# A nanobody against a CopY family transcriptional regulator

The starting nanobody sat across a patch of strand and neighboring loops on its target, a CopY family transcriptional regulator from Bacillota, and touched it with all three CDRs. All structures and binding outcomes here were computed, and none was measured.

Target sequence: MKRLPDAEFEIMKAVWKSQPPVSTNEIIAMLDSDKHWKPQTVLTLLVRLIERDFLTSEKVGRERTYTPLITEEMYLQSETEQFLGKHYNNSLVGLVNTLYKGGDISDEDIDDLKDWLSKRE

Starting nanobody: QVQLQESGGGLVQPGGSLRLSCAASGFISSILLQRWYRQAPGEEREFVAFIVAFSDYTNYADSVKGRFTISRDNGKNTLYLQMNSLKPEDTAVYFCVAHLFGQADSWGQGTQVTVSS

Predicted complex (target, then binder):
Amino acid sequence: MKRLPDAEFEIMKAVWKSQPPVSTNEIIAMLDSDKHWKPQTVLTLLVRLIERDFLTSEKVGRERTYTPLITEEMYLQSETEQFLGKHYNNSLVGLVNTLYKGGDISDEDIDDLKDWLSKRE
Amino acid sequence: QVQLQESGGGLVQPGGSLRLSCAASGFISSILLQRWYRQAPGEEREFVAFIVAFSDYTNYADSVKGRFTISRDNGKNTLYLQMNSLKPEDTAVYFCVAHLFGQADSWGQGTQVTVSS
């Protein structure tokens, strides 16, 4: 599964938060207004997402609606696996160590990880 | 590659019911979406319904909504179309189609449905 460019990922986040099938106007209404999304840009990106097999569309009555083919969970799992493989040689401990050294792991994060690990017995 | 085989077509009276089946074989883990299309003689192919493999979201053409139901049996790798309250305008060849990740769609050969008194 290919990594999405940032603009395409923002559109998919809007679609995943919606109740599919969802219209173009509904997608635009859910997008961050601070980024000043143009309707023509959204339409172009929707075509790209269909080409990438993230969406399918059908005309229902007078509107074109979109349905996701890939769930957010599936995408994030694929992205995490590719990131870990590419940058950490599939070492989870290596990733955690990088976050620890950078000061990015909170005490709550460490406690959550310990709790999760203890439940795997 | 995915192979699709439709069955269950036939002759039925108006108001009757049929259930179409589409058995899938081959590399079925690549299926993202399964669809039914239909085509009447001299007409363009028409979307009927789809179901998304990983979420079970469904969608229907307005002309069949409330009368037709798409479903899957993952244990049998089989797509179904339950067609109720059939009308003469439902007469067509019905095709099942699998949309595959990163590949061309796979099509069945079609099954004839004829609704006539």

Numbering runs sequentially along each chain and follows no antibody scheme. In CDR1, Leu32 lay against target Asp53 and Leu33 against target Thr56 and Leu69, while Arg35 made a hydrogen bond to Thr56 and a salt bridge to target Glu58. Framework Phe47 also met Glu58.

In CDR2, Phe50 covered target Thr56, Glu58 and Thr67, Val52 met target Leu69, Phe54 reached target Met74, and Tyr57 rested on target Pro20, Thr67 and Pro68. His99, Phe101 and Gly102 of CDR3 converged on target Asp53.

## CDR2 and the flanking loops

The first variant put isoleucine in place of Tyr57, and the predicted change in binding was an increase. The smaller, branched side chain kept the contacts with target Pro20, Thr67 and Pro68, and binder Asn59 now reached target Pro21, perhaps because the ring was gone. This became the running best.

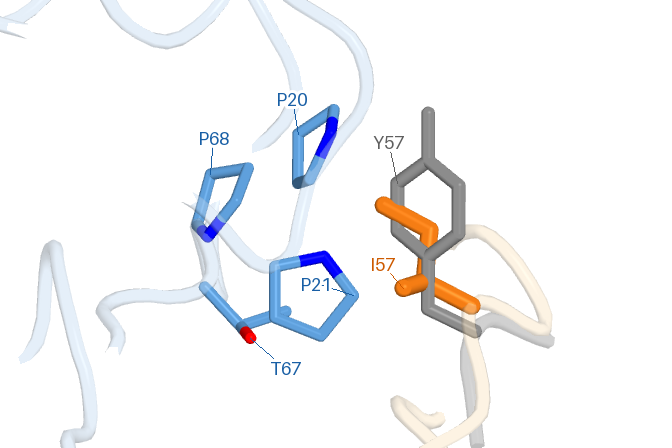
Isoleucine in place of Tyr57, with the old side chain gray, the new one orange, and target Pro20, Pro21, Thr67 and Pro68 blue. Throughout, dashed lines are the polar contacts of just the one model drawn; the text follows the consensus of the predictions, so the two can differ.

With phenylalanine in place of Val52, the modelled consequence for complex formation was a large loss. Valine had fitted against target Leu69, whereas this variant could not be placed reliably, suggesting too little room for a ring. Valine stayed.

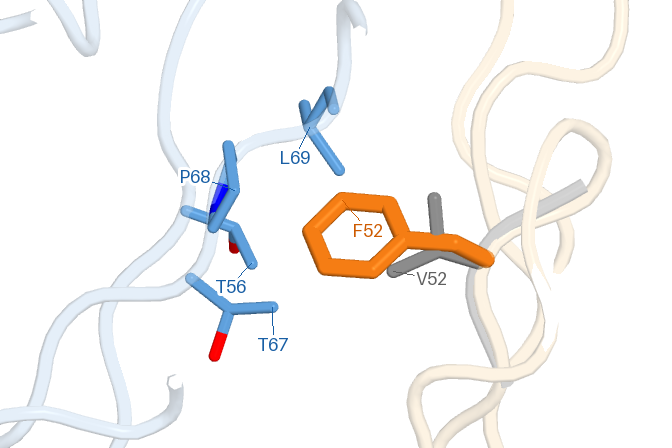
Phenylalanine in place of Val52, laid onto the earlier pose beside target Thr56, Thr67, Pro68 and Leu69.

With glycine in place of Asp56 and alanine in place of Leu100, predicted binding was stronger. Position 56 in CDR2 had no lasting target contact either way, and position 100 in CDR3 still only grazed target Asp53. Binder Leu32 gained target Ile70 and binder His99 settled against Asp53, although Arg35 lost both its polar bonds and Ile57 left target Pro68. The benefit seemed indirect and could not be assigned to either mutation. Both were carried forward.

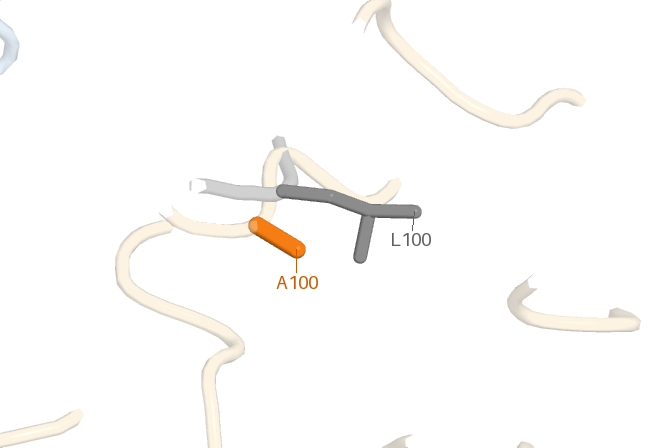
Alanine in place of Leu100, with no target residue near enough to draw.

Introducing phenylalanine in place of Leu33 and arginine in place of Ile57 gave a steep decline in predicted binding. The old residues had covered target Thr56 and Leu69, and Pro20 and Thr67, respectively, and no dependable pose remained. Either bulk at 33 or charge at 57 could have been responsible, and both mutations were dropped.

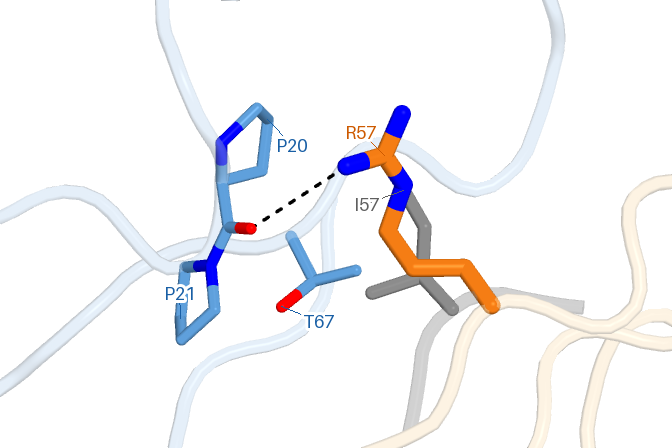
Arginine in place of Ile57, near target Pro20, Pro21 and Thr67.

For threonine in place of Ile28, the computed call was no real difference. Neither side chain at this CDR1 position held on to the target, which probably explained the indifference to polarity. The running best stood.

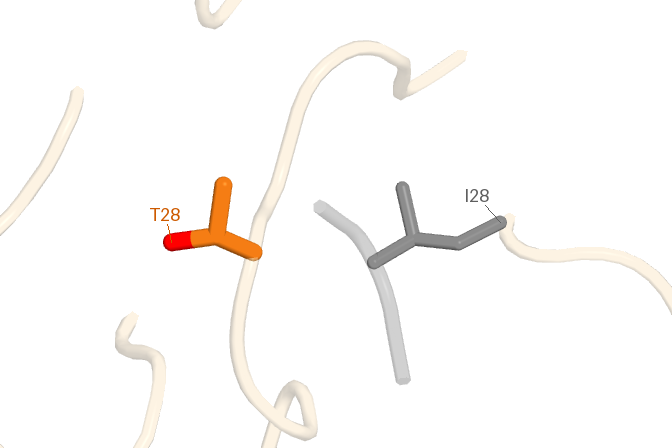
Threonine in place of Ile28, with the old binder laid onto the new pose and no target residue within range.

Isoleucine in place of Ala53 produced essentially no change in predicted binding and was not kept. This CDR2 position stayed clear of the target. Binder Arg35 recovered its bonds to target Thr56 and Glu58, with no evident net benefit.

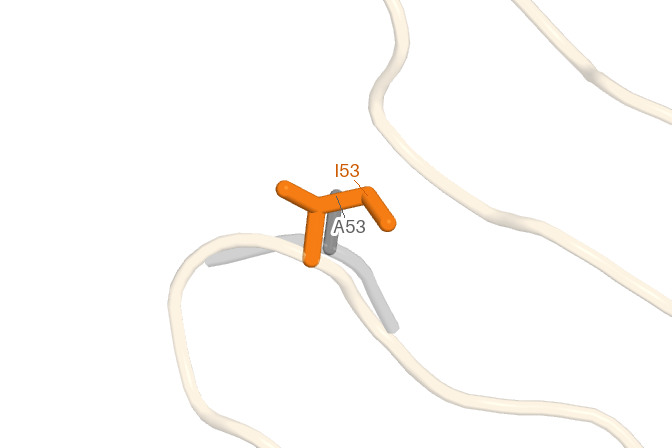
Isoleucine in place of Ala53, with no target residue close enough to show.

Tyrosine in place of Ile57 and leucine in place of Ala100, both reversions, meant a large loss in modelled complex formation. Their own contacts were unchanged, but binder Leu32, Asn59 and His99 lost their packing against target Ile70, Pro21 and Asp53, respectively. Arg35 regained its bonds without making up the difference, and the pair was discarded.

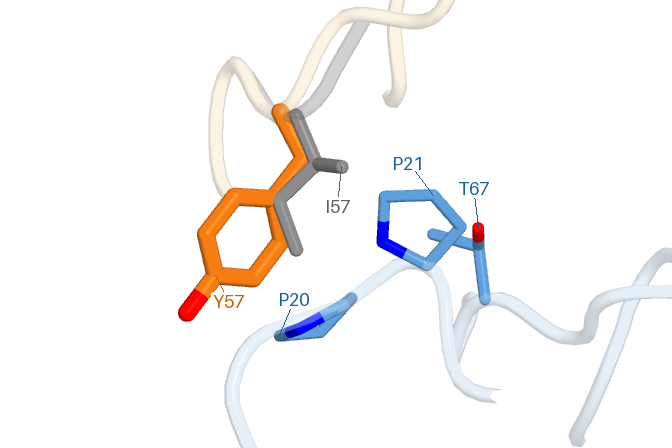
Tyrosine in place of Ile57, beside target Pro20, Pro21 and Thr67.

## Around target Asp53 and the adjoining strand

With tyrosine in place of Leu32 and methionine in place of Phe50, expected binding was far weaker. Leucine had nestled among target Asp53, Leu69 and Ile70, and phenylalanine had spanned target Thr56, Glu58 and Thr67. The variant found no convincing pose, perhaps through crowding at 32 or loss of the flat ring at 50. Neither mutation was retained.

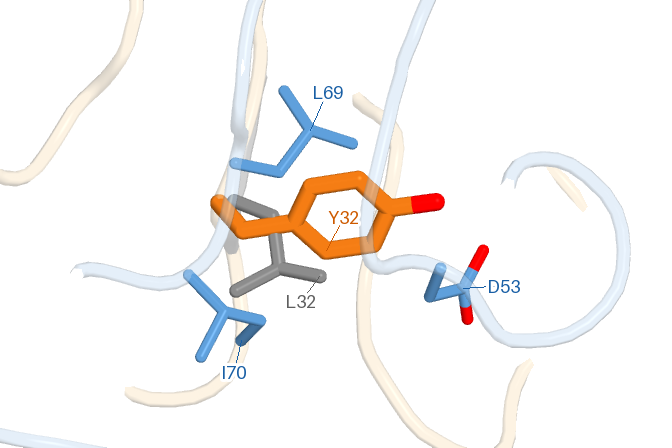
Tyrosine in place of Leu32, superposed on the earlier pose with target Asp53, Leu69 and Ile70.

Putting serine in place of Gly102 brought no appreciable shift in predicted binding. The hydrogen bond to target Asp53 came from the binder's backbone, so serine could make it too. Glycine remained.

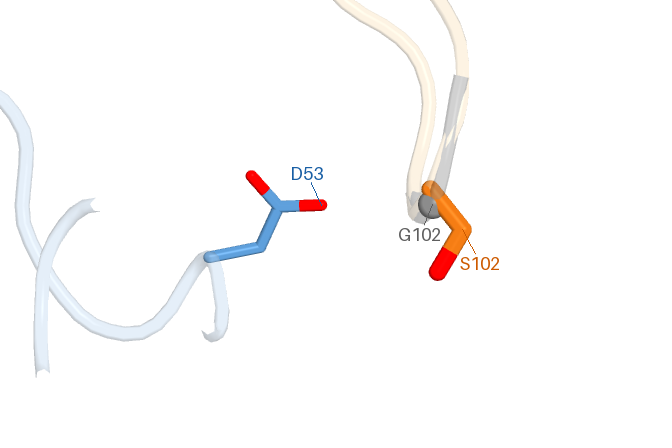
Serine in place of Gly102, next to target Asp53.

For tyrosine in place of Arg35, the prediction was worse. Both residues only brushed target Thr56 and Glu58, and binder Leu32 lost target Ile70. A positive charge near Glu58 may have helped even without a steady salt bridge. Arginine was kept.

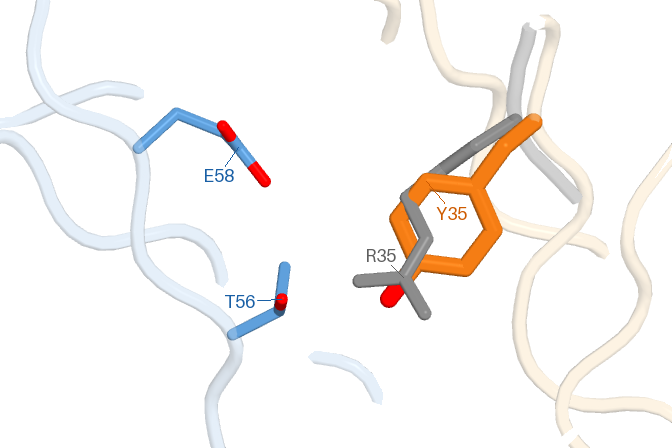
Tyrosine in place of Arg35, with target Thr56 and Glu58.

Tyrosine in place of Phe101 left computed binding about where it was. The ring still lay on target Asp53 and now also reached target Met1, but that extra contact apparently added little. The running best was unchanged.

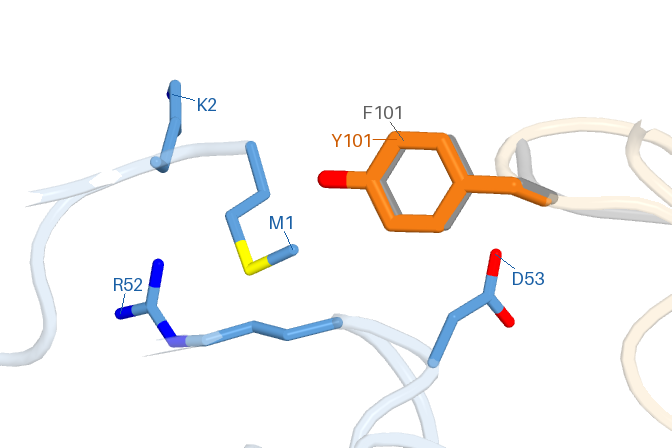
Tyrosine in place of Phe101, among target Met1, Lys2, Arg52 and Asp53.

## CDR2 against the target's prolines and Leu69

Tyrosine in place of Ile57, this time alone, meant a loss in modelled complex formation and was rejected. Contacts with target Pro20 and Thr67 persisted, but binder Asn59 again left target Pro21. The penalty was smaller than when leucine had also returned at 100, suggesting that Ala100 contributed in its own right.

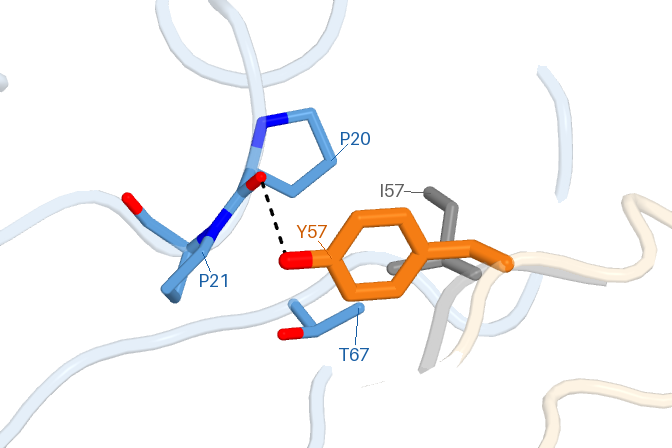
Tyrosine in place of Ile57 as a single mutation, with target Pro20, Pro21 and Thr67.

With threonine in place of Asn59, predicted binding was about the same, and asparagine stayed. Packing against target Pro21 gave way to glancing contacts with target Pro21, Val60 and Thr67. The Pro21 contact may therefore have been more a sign of how CDR2 sat than a requirement.

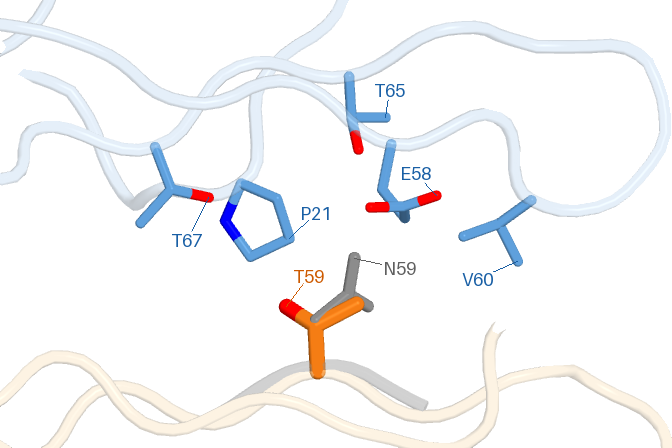
Threonine in place of Asn59, near target Pro21, Glu58, Val60, Thr65 and Thr67.

Introducing glutamate in place of Val52 gave a sharp decline in expected binding. No trustworthy pose emerged, plausibly because a longer, charged side chain suited the hydrophobic spot on target Leu69 poorly. The mutation was dropped.

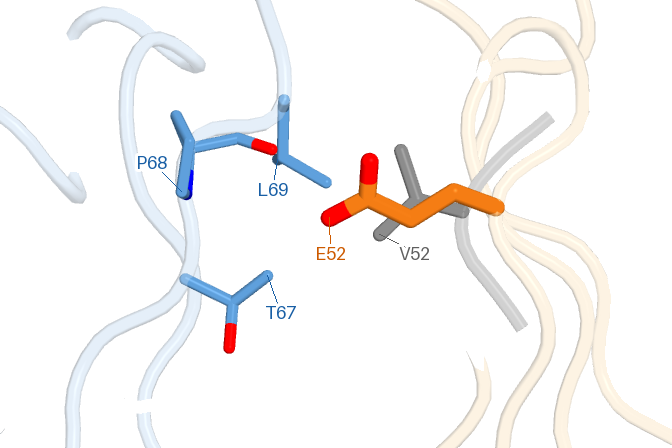
Glutamate in place of Val52, beside target Thr67, Pro68 and Leu69.

For proline in place of Ile57, the computed call was far worse. Proline kept target Thr67 but lost target Pro20, and binder Asn59 came off target Pro21. Its short reach and constrained backbone probably changed how CDR2 sat. Isoleucine remained.

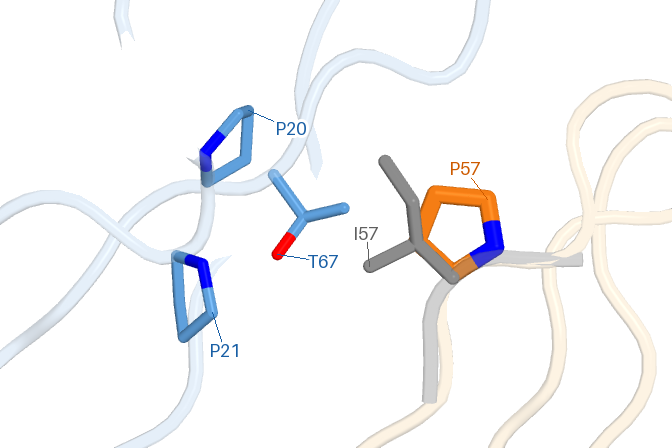
Proline in place of Ile57, with target Pro20, Pro21 and Thr67.

## The target strand from Thr56 to Glu58

With glutamate in place of Leu33, the predicted change in binding was an increase. Glutamate preserved the packing on target Thr56 and Leu69 and added a hydrogen bond to Thr56. Binder Arg35 now bonded to target Thr56, the Ser57 backbone and Glu58, while Leu32 lost target Ile70 and Phe50 lost Glu58. The carboxylate may have both satisfied the threonine and helped orient the arginine. This became the running best.

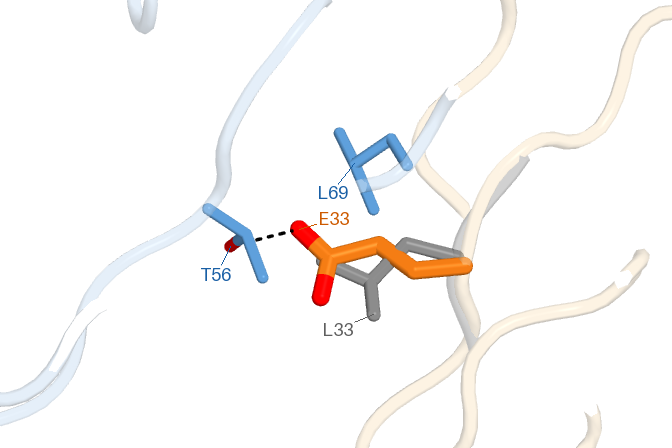
Glutamate in place of Leu33, against target Thr56 and Leu69.

Lysine in place of Arg35 and threonine in place of Val52 brought a loss in modelled complex formation. Lysine kept the salt bridge to target Glu58 but neither hydrogen bond, and threonine merely skimmed target Thr67, Pro68 and Leu69. A new hydrogen bond from binder Tyr37 to Glu58 did not compensate, nor did renewed packing of binder Phe50 on Glu58 and Ile57 on Pro68. Either mutation could have caused the loss, and neither was kept.

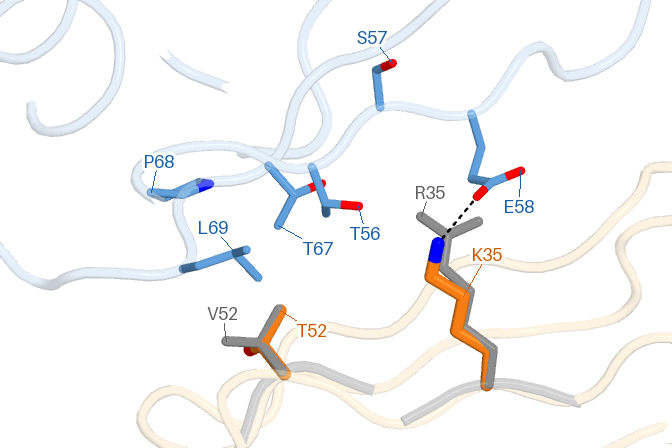
Lysine in place of Arg35 and threonine in place of Val52, with target Thr56, Ser57, Glu58, Thr67, Pro68 and Leu69.

## The interface as a whole

The best design carried glutamate in place of Leu33, glycine in place of Asp56, isoleucine in place of Tyr57 and alanine in place of Leu100. It was predicted to bind far better than the start, with a confidently modelled interface.

Final nanobody: QVQLQESGGGLVQPGGSLRLSCAASGFISSILEQRWYRQAPGEEREFVAFIVAFSGITNYADSVKGRFTISRDNGKNTLYLQMNSLKPEDTAVYFCVAHAFGQADSWGQGTQVTVSS

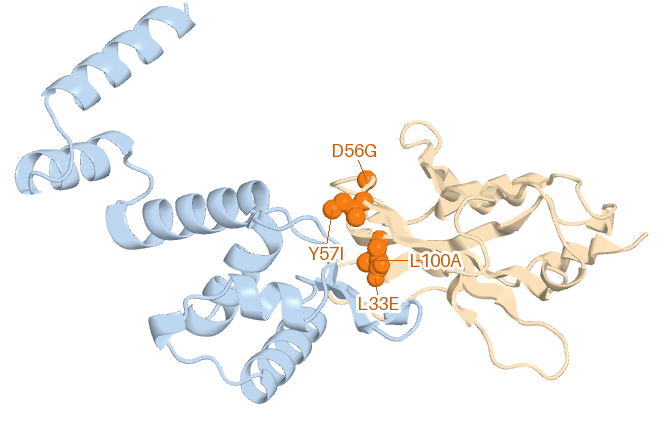
The final complex, with the target pale blue, the binder pale orange and the mutated side chains as orange spheres.

The predictions favored polar partners for the target strand from Thr56 to Glu58, namely glutamate at binder position 33 and arginine at 35, alongside the rings of Phe47 and Phe50. They favored compact aliphatic side chains in CDR2, with valine at 52 against target Leu69 and isoleucine at 57 against target Thr67. Target Asp53 was held by binder Leu32, His99, an aromatic ring at 101 and the backbone at 102, with a small residue apparently preferred at 100.

The changes to avoid, by these predictions, were bulk or negative charge at 52, tyrosine or proline at 57, and tyrosine at 35. Aromatic rings at 32 and 33 were also suspect, though each was tried only alongside another mutation.